# Minibinder variants against an Enterococcus DarT domain-containing protein

Target sequence: MTKNKLFHLTDKSNINSIRKHGLVGVKKAKDLLRRETGTDHTLFNQQTYSILNTYGWKGYDLRCATFMFEEDSCLGYELLQLMNDDPYILEIEIDRLNKDKLFVFNTEIASHLLNYSKQDQHRLAKFYWNTAIPYNTYVQNKDKVNDAFQLGNIMYQAEYVYFGEISPKYIKNYERGKKYDSGRY

Starting minibinder: MKKLREYLKGPGLSSARKKILLAFLSALLQAALLGDPEQYARIAQELYEFAEEMGDDELREIVEEIIDSLPSASEEEIEEMFEELEEMFEEVE

Predicted starting complex, target first:
């Protein structure tokens, strides 16, 4: 069985709450909302994810989900460059998660959603959910999907989304994220 | 892919919608590589609906041809199609 390490990016201001309560989603963690105004979807852009939720699966709320990325991924690097000054990277024990609630989404759709007309936004929002891949399906077929294929697909970037709360017991390795200096390459 | 490239040079879709079409087709190729027939069907349905909303019979025919031929394509053929879609995407602008 191939095991991927998955990581969650958060701000230092949330660490005490996460150590105590785990990852409970932005809707419950109101402090996170104050720090996400006008930022990327990893910092949970309220406008973008409100639109996406309109077309989502019944009972699945992106505001209650945890967003994760692979070790050394382009997504992880990009997210670190957009964070406030005190990013933390948390490793998640994915073997402990309910895999029926873990999916791979194309975050490129979310990242660019607001650049489109409202009519096209609705098409893209439906598409975001319709192209989601269950985690087990993705990992069972990972040999067919490689980094070059995903990077060569200029409209695809995988992001892992868990629709449930994550106990503090399943959160490993609270590490400071390292931002590159102002010469972002 | 020849018909698609020629179609995209025409005025049938805005630049934004050309990019949406290419993103949908790229996702269809990915579903074919993963061997997920349920996801393939969902993406194909979105492509049909897109073409229907545009009211464009030429687009519908192009989309239909790709959807019908792709399940029999080899992984190598699908990889070549990804490269072609990337080229087309860069030409939109």
């Amino acid at each position: 069985m191939t095991k991927n390490k998955l990581f969650h990016l958060t701000d230092k201001s949330n660490i005490n709450s996460i150590r105590k309560h785990g990852l409970v989603g932005v809707k419950k963690a109101k402090d996170l909302l104050r720090r996400e105004t006008g930022t990327d979807h990893t910092l949970f852009n309220q406008q973008t994810y409100s639109i996406l939720n309109t077309y989502g699966w019944k009972g699945y709320d992106l505001r209650c989900a945890t967003f994760m990325f692979e070790e050394d991924s382009c997504l992880g690097y990009e997210l670190l460059q957009l964070m406030n000054d005190d990013p933390y990277i948390l490793e998640i024990e994915i073997d402990r998660l309910n895999k029926d609630k873990l999916f791979v989404f194309n975050t490129e759709i979310a990242s660019h959603l607001l650049n489109y007309s409202k009519q096209d936004q609705h098409r893209l929002a439906k598409f975001y959910w319709n192209t989601a891949i269950p985690y087990n399906t993705y990992v069972q077929n990972k040999d067919k999907v490689n980094d070059a294929f995903q990077l060569g697909n200029i409209m695809y970037q995988a992001e892992y989304v868990y629709f449930g709360e994550i106990s503090p017991k399943y959160i490993k390795n609270y590490e400071r994220g390292k931002k590159y200096d102002s010469g972002r390459y | 892919m020849k018909k698609l490239r020629e179609y995209l040079k025409g005025p049938g879709l805005s630049s934004a919608r050309k990019k949406i079409l290419l993103a949908f087709l790229s996702a269809l190729l990915q579903a074919a590589l993963l061997g997920d027939p349920e996801q393939y069907a969902r993406i194909a349905q979105e492509l049909y609906e897109f073409a229907e909303e545009m009211g464009d019979d030429e687009l519908r025919e192009i989309v239909e041809e790709i959807i019908d031929s792709l399940p029999s394509a080899s992984e190598e053929e699908i990889e070549e199609m990804f490269e072609e879609l990337e080229e087309m995407f860069e030409e939109v602008e």

All structures here are computed, and every gain, loss or preservation of binding is a prediction rather than a measurement.

## Around target Tyr116, Asp120 and Leu151

The first mutant, K19E/E86R, ranks higher than the starting design and becomes the parent sequence, the best design so far, on which further changes are made. Binder Lys19 has no steady partner, whereas Glu19 hydrogen-bonds to target Tyr116, whose hydroxyl suits a carboxylate acceptor. On binder helix 5, Glu86 rests against target Gly152, while the longer Arg86 lies against Leu151. Either change could account for the gain.

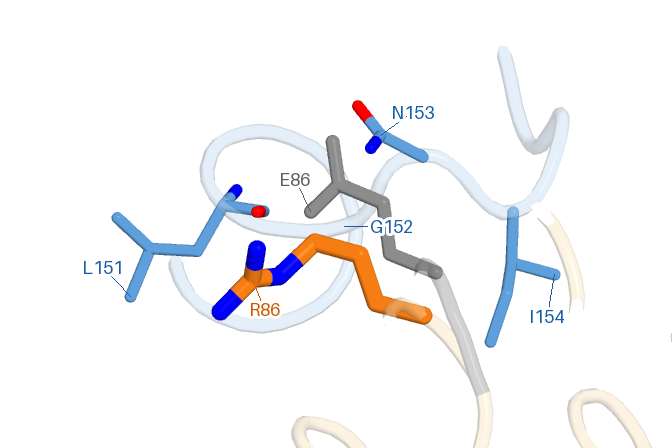
E86R beside target Leu151, Gly152, Asn153 and Ile154, with the old side chain gray, the new one orange and target residues blue. Throughout, dashed lines are the polar contacts of just the one model drawn; only those that persist from model to model count as bonds in the text.

With R17Q/E49Q, computed binding goes down sharply. Binder Arg17 hydrogen-bonds to target Gln119 and forms a salt bridge with Asp120, despite the like charge of nearby Arg123; neutral Gln17 only grazes Asp120. Binder Gln49 loses the faint contact of Glu49 with target Lys126, and binder Arg42 leaves target Asn130. New packing on target Phe127 and Phe149 does not compensate. The lost polar bonds may contribute, but neither change is tested alone.

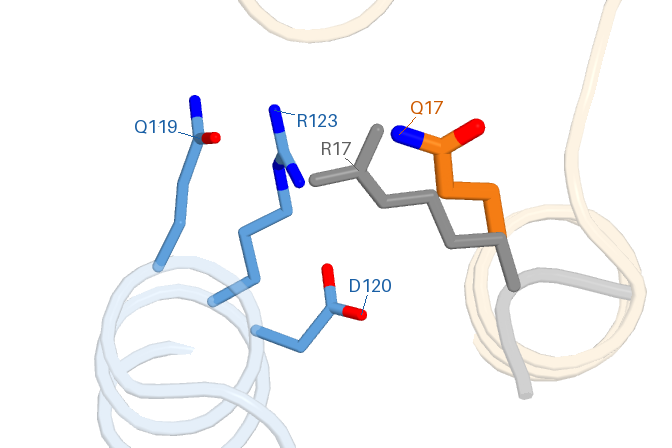
R17Q with target Gln119, Asp120 and Arg123.

E19M is predicted to be damaging. Methionine gives up the hydrogen bond from binder Glu19 to target Tyr116 and only brushes the tyrosine, which suggests that the bond helps in this parent sequence.

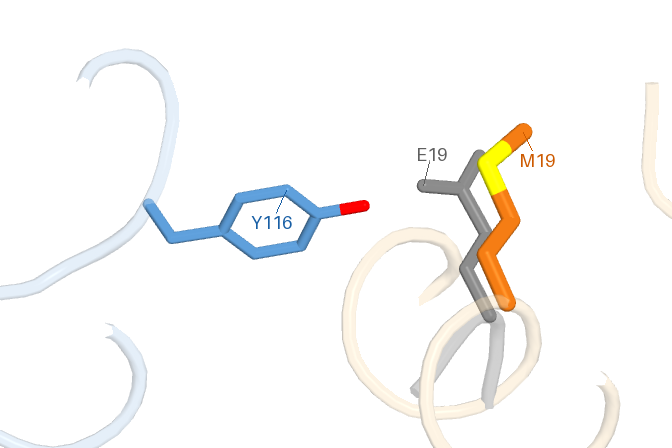
E19M beside target Tyr116.

## Binder helix 2 and its neighbours

The Q30W/L85I mutant is much less likely to bind, by the model. Binder Gln30 sits against target Val145 and Phe149, and Trp30 keeps these partners while adding Ile133. Neither leucine nor isoleucine at binder position 85 touches the target steadily. The contacts do not explain the loss, though a bulky indole or a β-branched residue in a helix could be hard to accommodate.

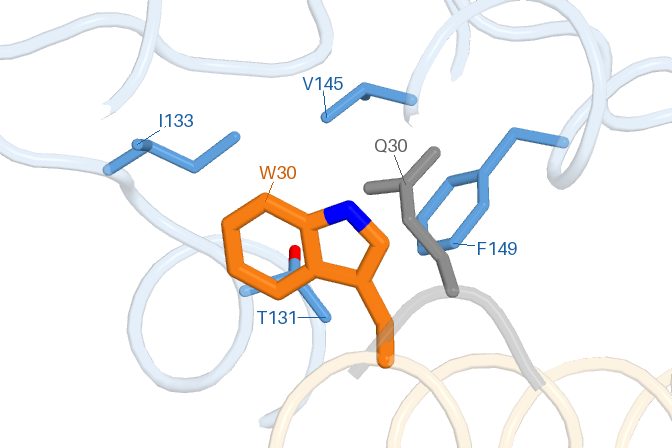
Q30W among target Thr131, Ile133, Val145 and Phe149.

R17S/S26M/R42V/E53Y ranks far lower than the parent sequence. The model cannot place this binder reliably, so its new contacts are unknown. The changes remove the salt bridges from binder Arg17 to target Asp120 and from binder Glu53 to target Arg123, along with the packing of binder Arg42 on target Asn130. Binder Ser26 has no steady contact to lose. No single change can be blamed.

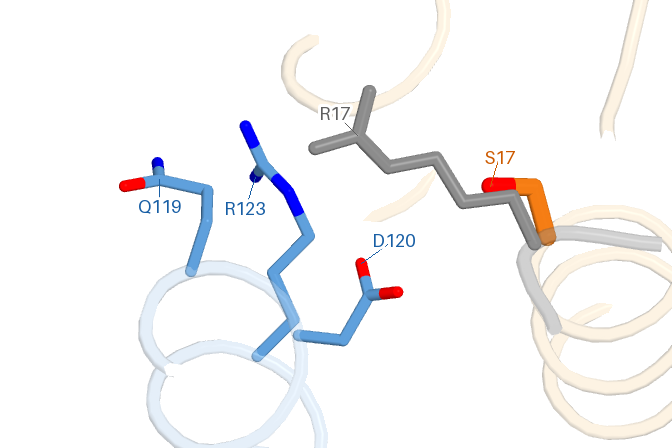
R17S with target Gln119, Asp120 and Arg123.

Computed binding also falls steeply for S26L/Q30I/E53A/F89E. Binder Leu26 scarcely reaches target Ala148, and binder Ile30 packs on Ala148 and Phe149 in place of Val145 and Phe149. Binder Glu89 trades the phenylalanine's light touch on target Asn153 for a hydrogen bond to the Gly152 backbone. Binder Ala53 cannot pair with target Arg123, a loss of charge pairing that may be part of the cost.

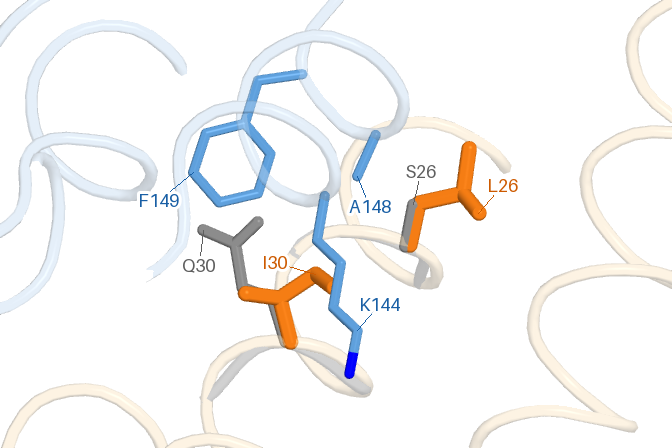
Q30I and S26L near target Lys144, Ala148 and Phe149, with the old binder laid onto the new pose.

## The target helix around Phe127

E46Q is predicted to be strongly advantageous and becomes the parent sequence. On binder helix 3, Glu46 packs on target Lys126 and hydrogen-bonds to Asn130. Gln46 keeps both interactions, adds packing on target Phe127 and hydrogen-bonds to the Arg123 backbone. An amide can donate a hydrogen to a backbone carbonyl, as a carboxylate cannot, and it is less costly to bury beside an aromatic ring. Both properties plausibly contribute.

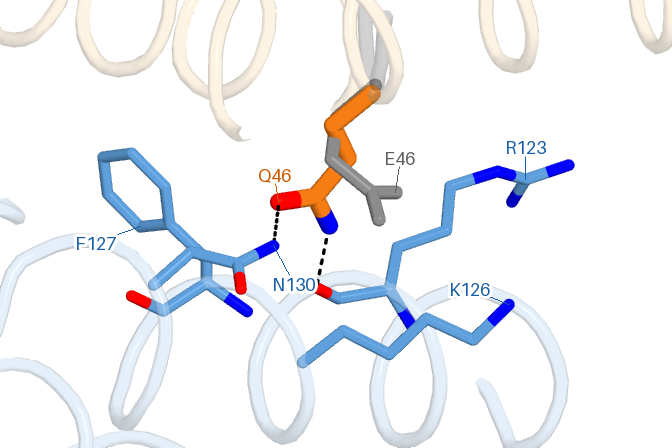
E46Q with target Arg123, Lys126, Phe127 and Asn130.

A23M leaves computed binding about level and is not kept. Binder Met23 meets the same target residues as the alanine, Phe127 and Ile154, while binder Ile20 loses its contact with target Leu124. The longer side chain seems to fit without a net benefit.

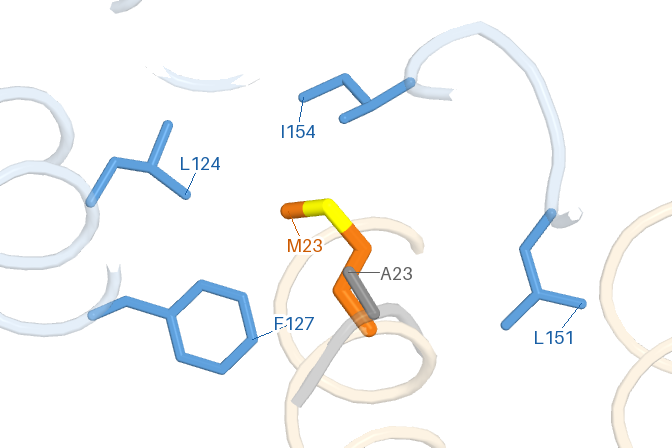
A23M among target Leu124, Phe127, Leu151 and Ile154.

The R42Q/E75W mutant ranks far lower. Binder Gln42 still lies against target Asn130, as the arginine does. On binder helix 5, Trp75 packs on target Lys144 but cannot form the salt bridge made by Glu75. That lost pairing, the bulk of tryptophan or the missing arginine could each play a part.

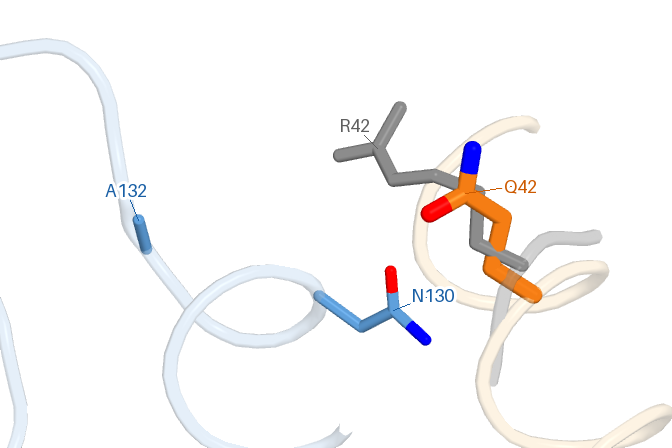
R42Q beside target Asn130 and Ala132.

Computed binding goes up with I20V/A23M/A27G/F89W, which becomes the parent sequence. Binder Val20 retains the isoleucine's contacts with target Tyr116, Asp120 and Leu124. Binder position 23 moves from target Phe127 and Ile154 to Leu124, and binder Gly27 only skims Phe127 and Thr131, where the alanine packs on Phe127. Binder position 89 shifts from target Leu151 and Gly152 to the hydrophobic loop residues Ile154 and Met155.

Elsewhere, binder Glu19 regains its hydrogen bond to target Tyr116, and binder Gln30 gains a bond to the target Thr131 backbone and packing on Ile133. Redistributing bulk may let helix 2 seat better. A23M alone is neutral, so the gain appears to need at least one of the other changes.

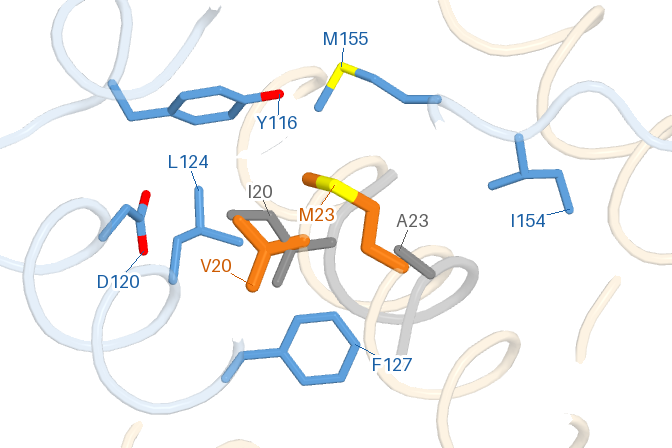
I20V and A23M with target Tyr116, Asp120, Leu124, Phe127, Ile154 and Met155.

## The interface rim and the Thr131–Ile133 segment

By the model, R17Y/E19R/S26G/F50H is less likely to bind. Binder Tyr17 keeps none of the arginine's bonds to target Gln119 and Asp120, and binder Arg19 merely grazes target Tyr116 in place of the glutamate's hydrogen bond. Binder Gly26 drops the serine's contact with target Ile154, while binder His50 stays against target Arg123, like the phenylalanine. Several lost contacts may add up here.

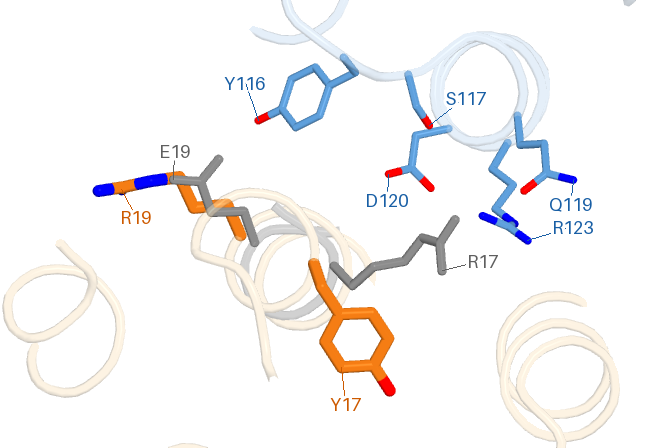
R17Y and E19R near target Tyr116, Ser117, Gln119, Asp120 and Arg123.

R17T/R86K is predicted to be tolerated, and the parent sequence stays. Binder Thr17 replaces the arginine's salt bridge and bond to target Gln119 with a hydrogen bond to Asp120, and puts no positive charge near Arg123. Binder Lys86 keeps the packing on target Leu151 and Gly152 without the bond to the Leu151 backbone, and binder Glu75 no longer packs on target Lys144. Arg17 thus appears replaceable here, perhaps because threonine still bonds to the aspartate.

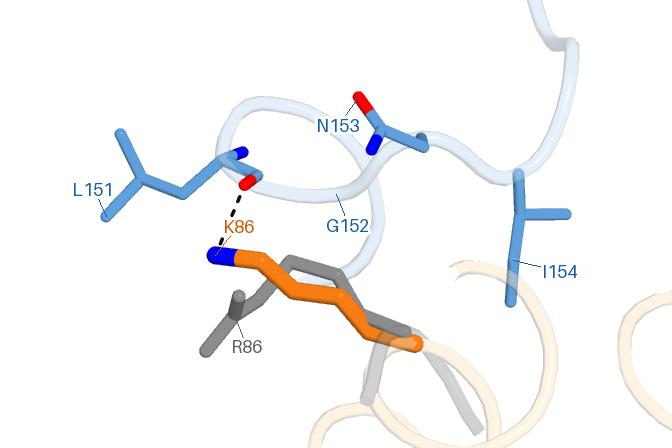
R86K beside target Leu151, Gly152, Asn153 and Ile154.

Q30L ranks about the same as the parent sequence and is not adopted. Binder Leu30 forfeits the glutamine's hydrogen bonds to target Thr131, keeps Ile133 and Phe149, and adds Val145. Hydrophobic packing seems to offset the polar bonds at this mixed site.

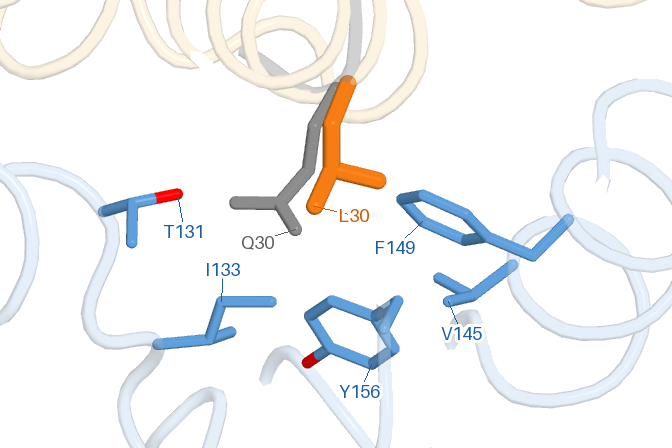
Q30L among target Thr131, Ile133, Val145, Phe149 and Tyr156.

Computed binding holds steady with Q39N/E75Y, which is also set aside. Binder Gln39 bonds to the backbone of target Asn130 and Ala132 and packs on Thr131, whereas the shorter Asn39 engages only Asn130. Binder Ile43 likewise shifts from target Thr131 to Asn130. Binder Tyr75 leaves target Lys144, and the salt bridge from binder Glu49 to target Lys126 disappears. Neither lysine pairing looks essential, so the lost bridge alone may not explain the R42Q/E75W result.

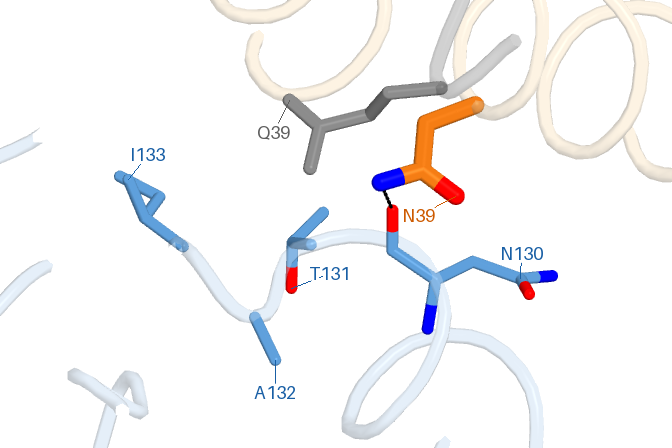
Q39N with target Asn130, Thr131, Ala132 and Ile133.

E19M, made on the current parent sequence, is predicted to be tolerated and is not carried forward. As before, binder Met19 loses the hydrogen bond to target Tyr116 and makes only glancing contact. The same contact change is costly in the earlier background, so the value of this bond seems to depend on the rest of the interface.

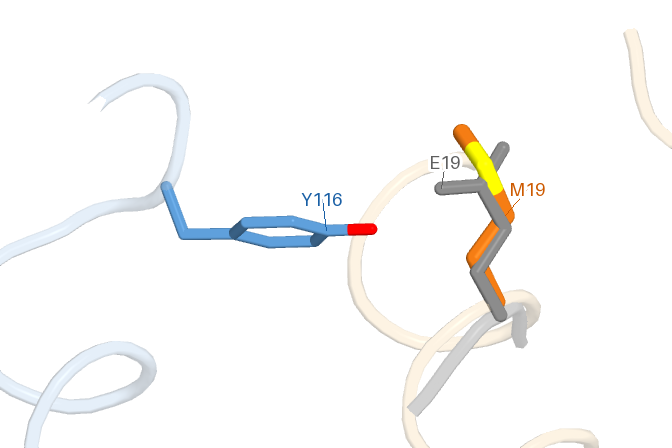
E19M next to target Tyr116.

F24S/Q46N/L85I/R86L is far less likely to bind, according to the model. Binder Ser24 keeps target Phe127 but loses the phenylalanine's contact with Arg123. Binder Asn46 retains only the bond to target Asn130, apparently too short for the glutamine's other contacts. Binder position 85 moves from target Ile154 to Met155, and binder Leu86 keeps just the packing on target Leu151. Binder Gln30 also loses its bond to the target Thr131 backbone, and binder Gln39 its packing on Thr131. Thinner coverage of the target helix is a likely cause, though no change is isolated.

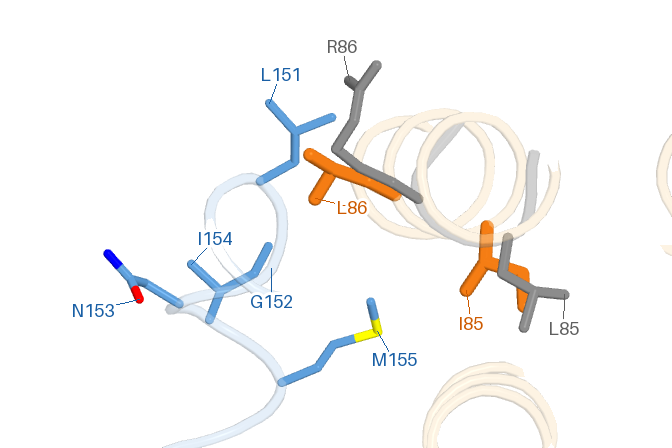
R86L and L85I along target Leu151, Gly152, Asn153, Ile154 and Met155.

## What the target wants from a binder

The best design carries K19E/I20V/A23M/A27G/E46Q/E86R/F89W. It ranks far above the starting design, and its interface is predicted with confidence.

Best design: MKKLREYLKGPGLSSARKEVLLMFLSGLLQAALLGDPEQYARIAQQLYEFAEEMGDDELREIVEEIIDSLPSASEEEIEEMFEELREMWEEVE

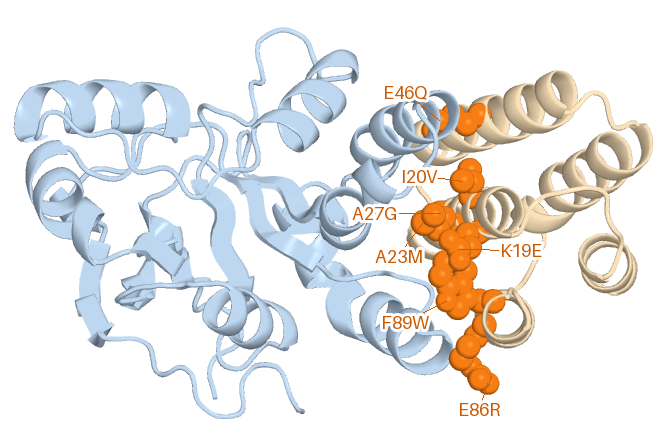
The whole final complex, with the target pale blue, the binder pale orange and side chains that differ from the start as orange spheres.

The predictions most clearly favor glutamine at binder position 46, a neutral amide long enough to engage target Asn130, Phe127 and the Arg123 backbone. Around it, binder Phe24, Ile43 and Phe50 cover the same target helix, and Glu53 pairs with target Arg123. The binder's Val20, Met23, Gly27 and Trp89 are favored as a set, giving hydrophobic contact with target Leu124, Ile154 and Met155.

Other binder positions allow more choice in the model. Position 17 accepts arginine or threonine bonding to target Asp120, position 30 glutamine or leucine against target Ile133 and Phe149, and position 86 arginine or lysine along target Leu151. Position 39 takes either amide toward the target backbone, and Glu19 helps in only one of the two backgrounds tested.

The predictions disfavor a return to glutamate at binder position 46. They also caution against removing Glu53 or Arg42, shortening Phe24 and Gln46, and placing tryptophan at 30 or 75 or isoleucine at 30 or 85, although each of these is seen only alongside other changes.